How does a small binder grip a surface that is both oily and charged? This site on LolA, the outer membrane lipoprotein carrier protein of Gammaproteobacteria, mixes leucines and aromatic rings with acidic and basic side chains. Covering the oily groups is generally favorable, while stripping water from the charged ones carries a cost.

The target sequence: MARRSGWIETGCWLLLWLCVSPVWAGDLAAKLALDQPRQFRYQETRHLALLAKPWRGSGFMIADPDGTLVKLQLLPERLVLIATPEELLYYDPVASERRRLALPSSLPQVQGIVLLQHLLRGDLEAVSREFNLEEQETETGWRLVLTPKRPDSPFRRVILGEDDKGRYLTVEERDGDCSLTRLTPDEAGARLKVRIARLLQQAKGE

The starting binder, a 113-residue nanobody: QVQLQESGGGLVQAGGSLRLSCAASGNTSFLKSMGWYRQAPGKEREFVAAITSIGQKGYADSVKGRFTISRDNAKNTVYLQMNSLKPEDTAVYYCASGNGRYWGQGTQVTVSS

Computed backbone of the complex, before any changes:
Amino acid sequence: MARRSGWIETGCWLLLWLCVSPVWAGDLAAKLALDQPRQFRYQETRHLALLAKPWRGSGFMIADPDGTLVKLQLLPERLVLIATPEELLYYDPVASERRRLALPSSLPQVQGIVLLQHLLRGDLEAVSREFNLEEQETETGWRLVLTPKRPDSPFRRVILGEDDKGRYLTVEERDGDCSLTRLTPDEAGARLKVRIARLLQQAKGE
Amino acid sequence: QVQLQESGGGLVQAGGSLRLSCAASGNTSFLKSMGWYRQAPGKEREFVAAITSIGQKGYADSVKGRFTISRDNAKNTVYLQMNSLKPEDTAVYYCASGNGRYWGQGTQVTVSS
């Protein structure tokens, strides 16, 4: 980590304390790491500046150790979003619309799903390249607070945590939108690879 | 700055359909969500529908099942397909983006009974 120096040109460095910003790496990364594909049920509440009432959605997420993330929204309507290490695939079966976008991408609208892709498989080294990480203990659990390193990030702050109700993710965006997602473990194991492959086929239109 | 331009409004009989378009121009790289509001004479502006850049959609209860919002990110354009129109849908329809920072000038939709 780069050493931070105040105005220490006078040789009296004891009067000006340097703040070293170490890259966080600890027991939480091991706790979050995936050894096999895992499926979660999710419930998401979004506060969008354009909406008078909170938007709510629910469905499943599947995280694969190889870096593939599936977000299958079932309510309010079916929507398939898949991030592989190489591309983002979007499929709206109600509108019969498909889109593909290569990764990595600098587009702000892509960065959220890519962040989730890393967080849900516990790849905190990837996260730390773009975010300062701070682990906090809480009365009922823990939280990992992410603040972006770059001033032009679409994020203001992201929190992954666990409390007495389970695992959660909050996202505060620079434009004022925010969300809370509750995650409940659902399935795990190699059969999820087959489900991922099937959903990929649907998103590609094969 | 971002400019929003609505089109597709007009006069239609009850039960009919219209498709509104909203084209965004200018510095659009920060646009995440776009949506539609409407304002009838003598009433407050009310939410109709919104869509995120990744296709998550929200609708007002009064239009669910009748209206469909969609988005073409390559053209920075949002569409509102309005089916089964009712006289109560008569309003000026405004496009909005940037979490309400940018607004179009509106397009009139009139539904006659």

Every structure and outcome here comes from computation, with no affinity measured. Residues are numbered sequentially along each chain rather than by an antibody scheme. Each variant makes edits to the current lead, the best binder so far, and is compared with it.

## Larger side chains across the loops

What happens with Lys32→His + Ala50→Ile + Gln56→Tyr + Asn99→Tyr? The starting nanobody cannot be placed reliably on LolA, so the old residues have no known partners.

Predicted affinity decreases, and the edits are dropped. The variant's placement is also uncertain, leaving no contacts to explain the result.

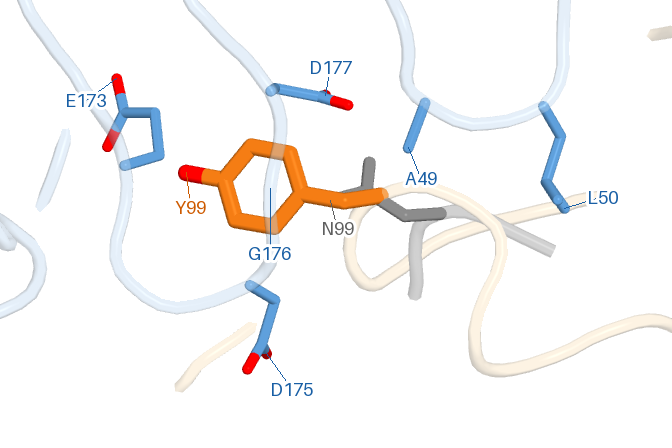
Binder edit Asn99→Tyr near target Ala49, Asp175 and Asp177, with the old side chain gray, the new one orange and the target's residues blue. These views use one predicted model apiece and draw its polar contacts as dashes; the text goes by what most predictions agree on, which may be fewer bonds.

## Glycines and charges

Does Lys32→His + Gly35→Trp + Gly55→Asn + Asn99→Arg help or hurt? Again, the original residues have no trustworthy contacts.

This is a poorer predicted binder, so the starting design stays. It finds no convincing orientation, and no single edit can be blamed.

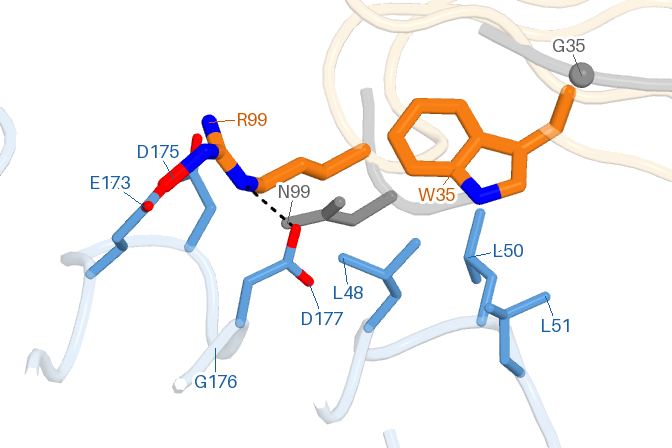
Binder edits Asn99→Arg + Gly35→Trp, with target Leu48, Leu50, Asp175 and Asp177.

## One positive charge for another

How much does Lys57→Arg matter? This lysine sits in CDR2, the second binding loop, with no established partner.

Predicted affinity increases sharply, and the variant becomes the current lead. Arg57 forms salt bridges with target Glu77 and Asp92, rests against Val94 and makes a backbone hydrogen bond to Trp55. Arginine's broad, flat guanidinium group probably spans these acids better than lysine's compact amine can.

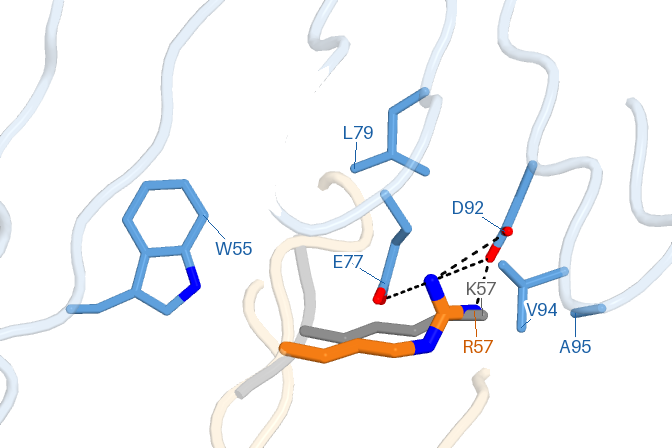
Binder edit Lys57→Arg, with target Trp55, Glu77, Asp92 and Val94.

## A ring at position 53

What does Ser53→Phe do? The CDR2 serine lies against target Gln109.

The edit is predicted to boost binding greatly and is kept. Phe53 retains the Gln109 contact and reaches target Leu101, plausibly burying more nonpolar surface. Elsewhere, binder Ser29 gains a backbone hydrogen bond to Gln109 and binder Lys32 a salt bridge with target Asp177, suggesting that CDR1 also seats better.

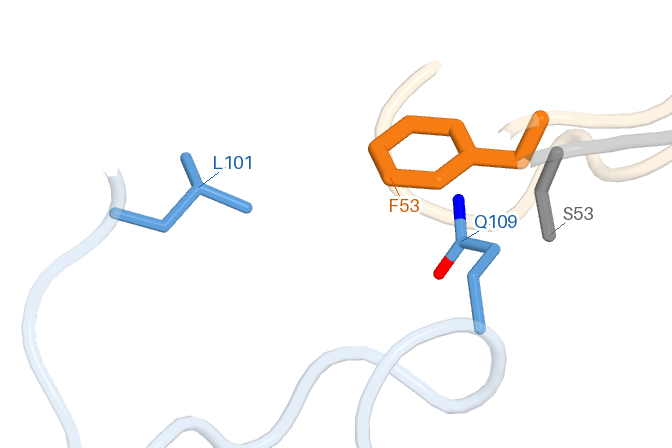
Binder edit Ser53→Phe, with target Leu101 and Gln109.

## A methyl at position 58

Does Gly58→Ala make a difference? This CDR2 glycine only grazes target Leu51 and Trp55.

Predicted affinity is essentially unchanged, and glycine stays. Ala58 settles against Leu51 while binder Ala50 loses its contact there, so the changes may cancel.

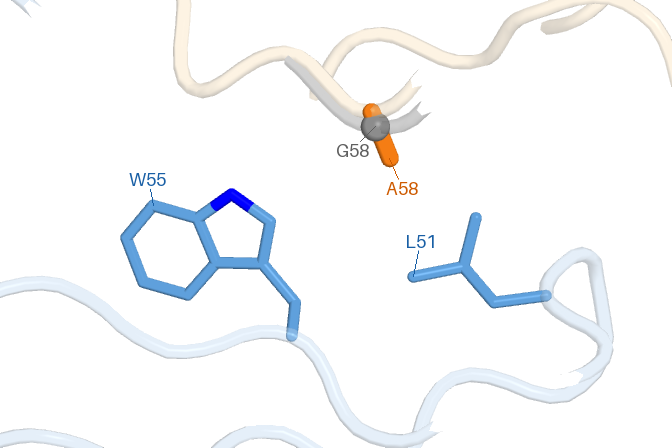
Binder edit Gly58→Ala, with target Leu51 and Trp55.

## Alanine at position 53

What follows from Phe53→Ala? The ring currently touches target Leu101 and Gln109.

The variant is expected to be a weaker binder, so Phe53 remains. Alanine reaches only Gln109, and hydrogen bonds disappear from binder Ser29 to Gln109 and from binder Gln56 to target Gln73. Since serine also trails phenylalanine, bulk here seems to support the surrounding interface.

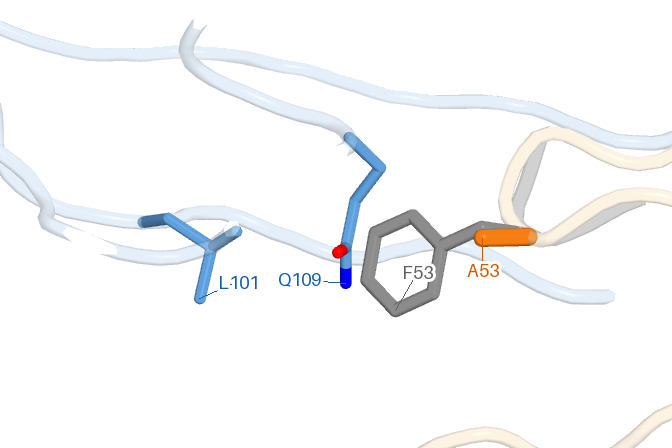
Binder edit Phe53→Ala, with target Leu101 and Gln109.

## A ring in CDR3

How does Asn99→Phe fare? The asparagine touches target Ala49 and hydrogen bonds to Asp175 and Asp177, including the backbone of Asp175.

Predicted affinity decreases steeply, and the edit is discarded. Phe99 lies against the same residues but makes none of those hydrogen bonds. It likely shields the carboxylates from water without offering a polar partner in return.

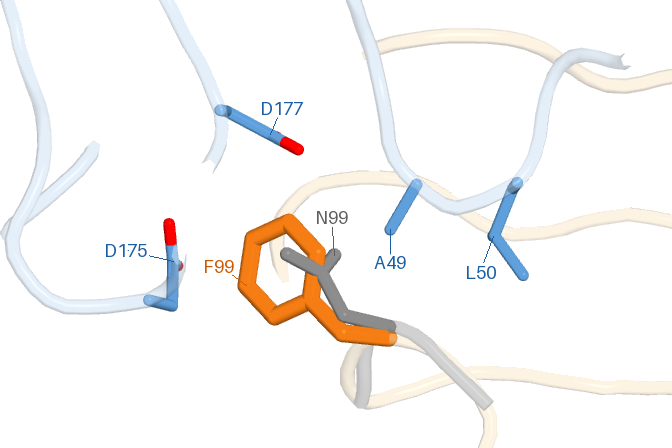
Binder edit Asn99→Phe, with target Ala49, Asp175 and Asp177.

## Leucine at position 35

What comes of Gly35→Leu? This glycine, at the end of CDR1, just brushes target Leu50.

The result is a far poorer predicted binder, and glycine stays. Leu35 does meet Leu50, and binder Asn73 gains a backbone hydrogen bond to target Arg99. However, binder Phe47 and Asn99 lose their packing against target Leu50 and Ala49, respectively, and binder Gln56 loses its hydrogen bond to target Arg46. The added bulk may shift the whole nanobody.

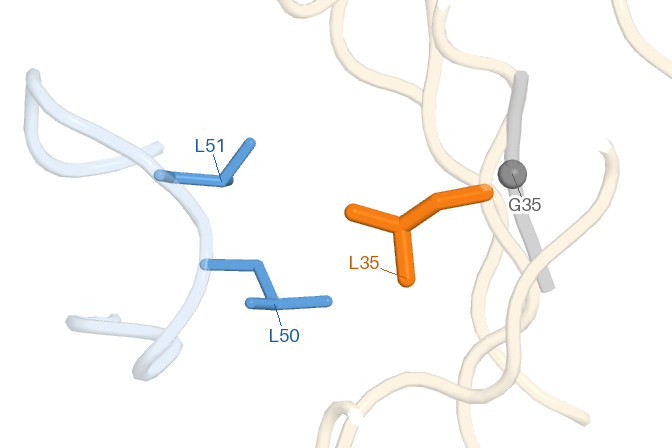
Binder edit Gly35→Leu, with target Leu50 and Leu51.

## Charge and size in CDR1 and CDR2

What about Lys32→Asp + Phe53→Thr + Gln56→Ala + Arg57→Met? Lys32 pairs with target Glu173, Asp175 and Asp177, and Arg57 with Glu77 and Asp92. Phe53 touches target Leu101 and Gln109, while Gln56 hydrogen bonds to target Glu44, Arg46 and Gln73.

Together these edits are predicted to diminish binding severely, and none is kept. The nanobody no longer has a dependable placement. Removing positive charge opposite the acids is a plausible cause, though the individual effects cannot be separated.

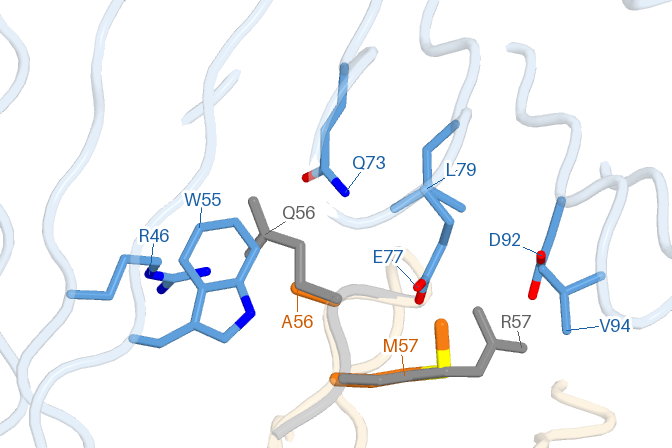
Binder edits Arg57→Met + Gln56→Ala, laid onto the current lead's pose, with target Arg46, Gln73, Glu77 and Asp92.

## Threonine at position 29

Does Ser29→Thr shift the balance? This CDR1 serine makes a backbone hydrogen bond to target Gln109.

Predicted binding holds about level, and the current lead stands. Thr29 makes the same bond, as one might expect of an interaction that runs through the backbone.

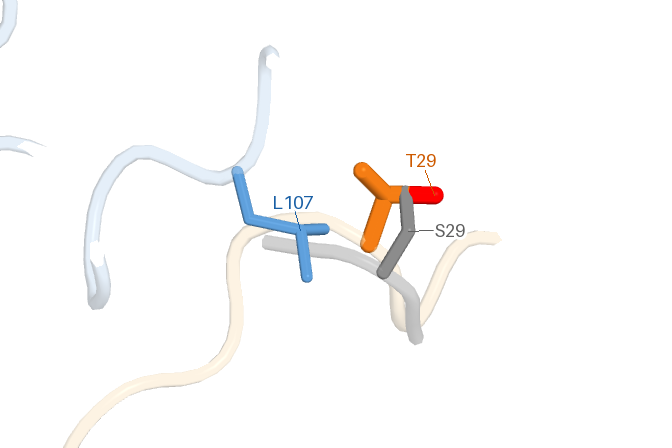
Binder edit Ser29→Thr, with target Leu107.

## Nonpolar swaps across the loops

How does the site receive Phe30→Ile + Ile54→Leu + Ala96→Trp + Ser97→Trp? Phe30 skims target Pro108 and Gln109, and Ile54 rests on target Leu81 and Tyr90. In CDR3, Ala96 and Ser97 lightly touch target Leu50.

A much weaker binder is expected, and the set is dropped. No reliable binding arrangement emerges. The tryptophans may be too large for their positions, but this variant does not isolate them.

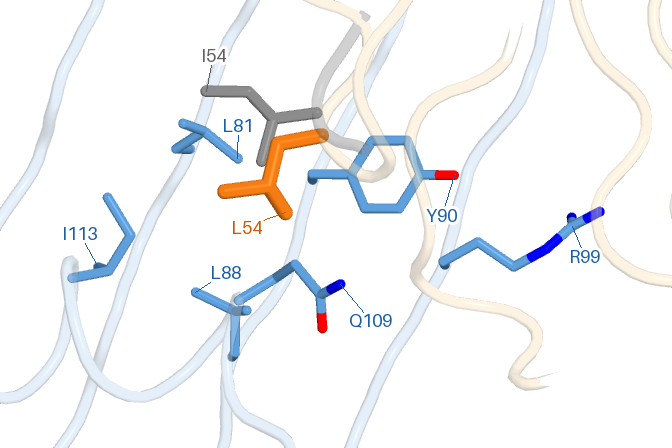
Binder edit Ile54→Leu, with target Leu81, Leu88 and Tyr90.

## An acid at position 52

What is the effect of Thr52→Glu? The CDR2 threonine makes only glancing contact with target Arg46 and Leu48.

Predicted affinity decreases greatly, so threonine stays. Yet Glu52 forms a salt bridge with Arg46 and lies against Leu48. Binder Ala50 loses target Leu51, but that also happens harmlessly with Gly58→Ala, so the contacts do not explain the drop. Perhaps dehydrating the carboxylate costs more than the bridge returns.

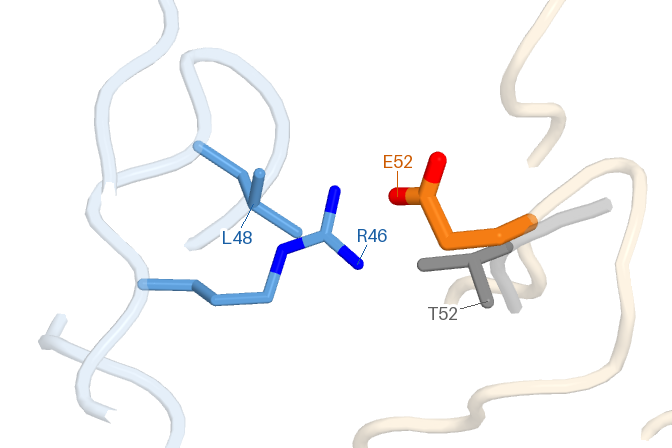
Binder edit Thr52→Glu, with target Arg46 and Leu48.

## Added bulk in CDR1 and CDR2

Where does Ser29→Arg + Ser33→Asp + Ile54→Phe + Gly58→Ala take the design? Ser29 has its backbone bond to target Gln109, and Ile54 contacts target Leu81 and Tyr90. Ser33 grazes target Leu48 and Leu50, as Gly58 does Leu51 and Trp55.

This is a better predicted binder, and all four edits enter the current lead. Arg29 keeps the Gln109 bond and adds hydrogen bonds to target Ser106, while Phe54 extends its reach to target Leu88. Ala58 meets Leu51, and Asp33 meets Leu50, though close to the like charge of target Asp177.

In exchange, binder Phe47 loses Leu50, Ala50 loses Leu51, and Asn99 loses its bond to the backbone of target Asp175. The gains apparently outweigh the losses, but the credit belongs to the set.

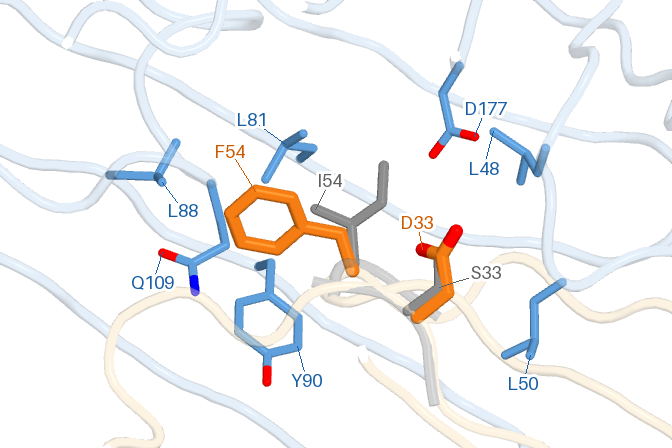
Binder edits Ile54→Phe + Ser33→Asp, with target Leu50, Leu81, Leu88, Tyr90 and Asp177.

## An amide at position 57

What does Arg57→Asn change? The arginine bridges target Glu77 and Asp92, touches Val94 and has a backbone bond to Trp55.

The edit is predicted to diminish binding strongly, and arginine remains. Asn57 keeps the backbone bond and hydrogen bonds to Glu77, but the salt bridges and Val94 contact vanish. Taken with the lysine result, this suggests that charge, reach and guanidinium shape all matter.

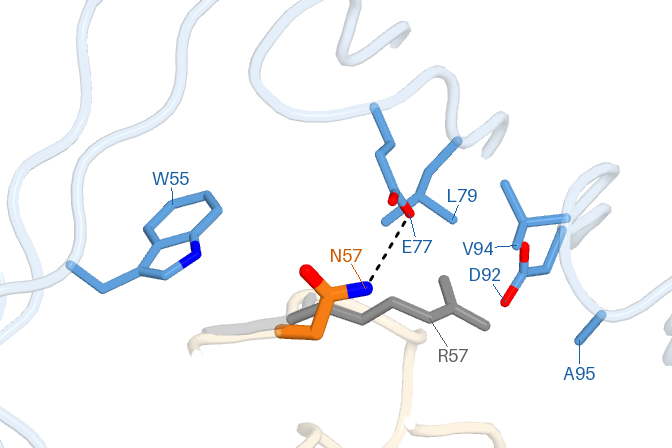
Binder edit Arg57→Asn, with target Trp55, Glu77, Asp92 and Val94.

## Leucine at position 30

How does Phe30→Leu compare? In the current lead, this CDR1 ring leans on target Pro108.

Predicted affinity hardly moves, and Phe30 stays. Leu30 has no consistent partner, but binder Phe54 picks up target Val110 and binder Asn99 engages target Asp175 more closely, which may compensate.

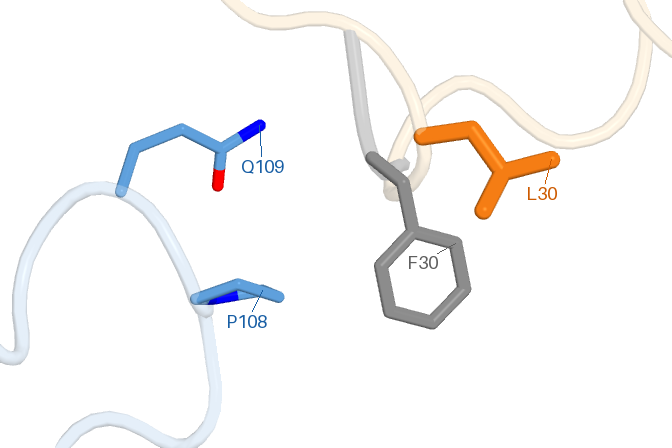
Binder edit Phe30→Leu, with target Pro108 and Gln109.

## Leucine at position 54

What happens with Phe54→Leu? The CDR2 ring sits against target Leu81, Leu88 and Tyr90.

The variant is a comparable predicted binder, and the current lead is unchanged. Leu54 touches only Leu81, so the ring's wider contacts seem to add little.

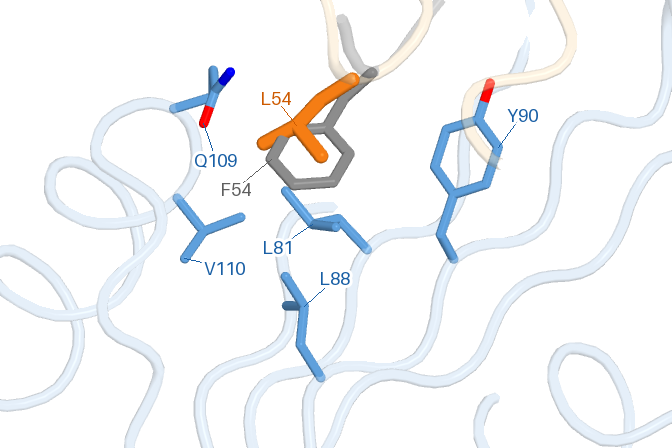
Binder edit Phe54→Leu, with target Leu81, Leu88 and Tyr90.

## What the predictions favor

The best design carries Ser29→Arg + Ser33→Asp + Ser53→Phe + Ile54→Phe + Lys57→Arg + Gly58→Ala. It has a confidently modelled interface and is expected to be a far stronger binder than the starting nanobody.

Its sequence: QVQLQESGGGLVQAGGSLRLSCAASGNTRFLKDMGWYRQAPGKEREFVAAITFFGQRAYADSVKGRFTISRDNAKNTVYLQMNSLKPEDTAVYYCASGNGRYWGQGTQVTVSS

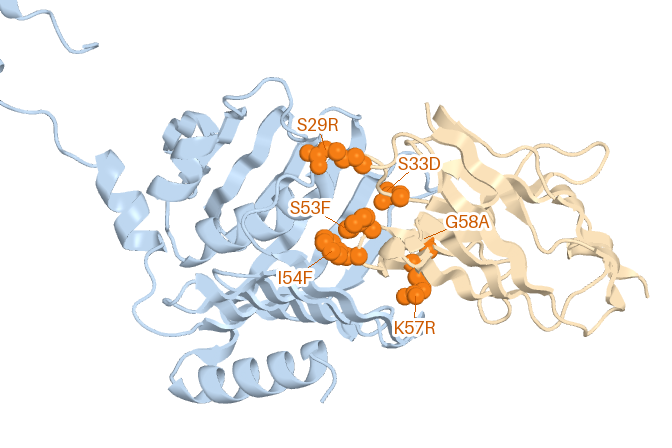
The whole final complex, with the target pale blue, the binder pale orange and side chains that differ from the start as orange spheres.

The clearest preferences lie in the binder's CDR2: arginine at 57, facing target Glu77 and Asp92, and a bulky ring at 53, beside target Gln109. In CDR3, the predictions favor hydrogen-bonding Asn99 over a nonpolar ring opposite target Asp175 and Asp177. Binder Lys32 and Gln56 supply further positive charge and hydrogen bonds, though neither is tested alone. Binder positions 30 and 54 accept phenylalanine or leucine, and 58 accepts glycine or alanine.

The predictions disfavor bulk at binder position 35, glutamate at 52, and short side chains at 53 or 57. On this surface, even a new salt bridge or nonpolar contact can accompany a large loss in predicted affinity, so each edit is best judged across the whole interface.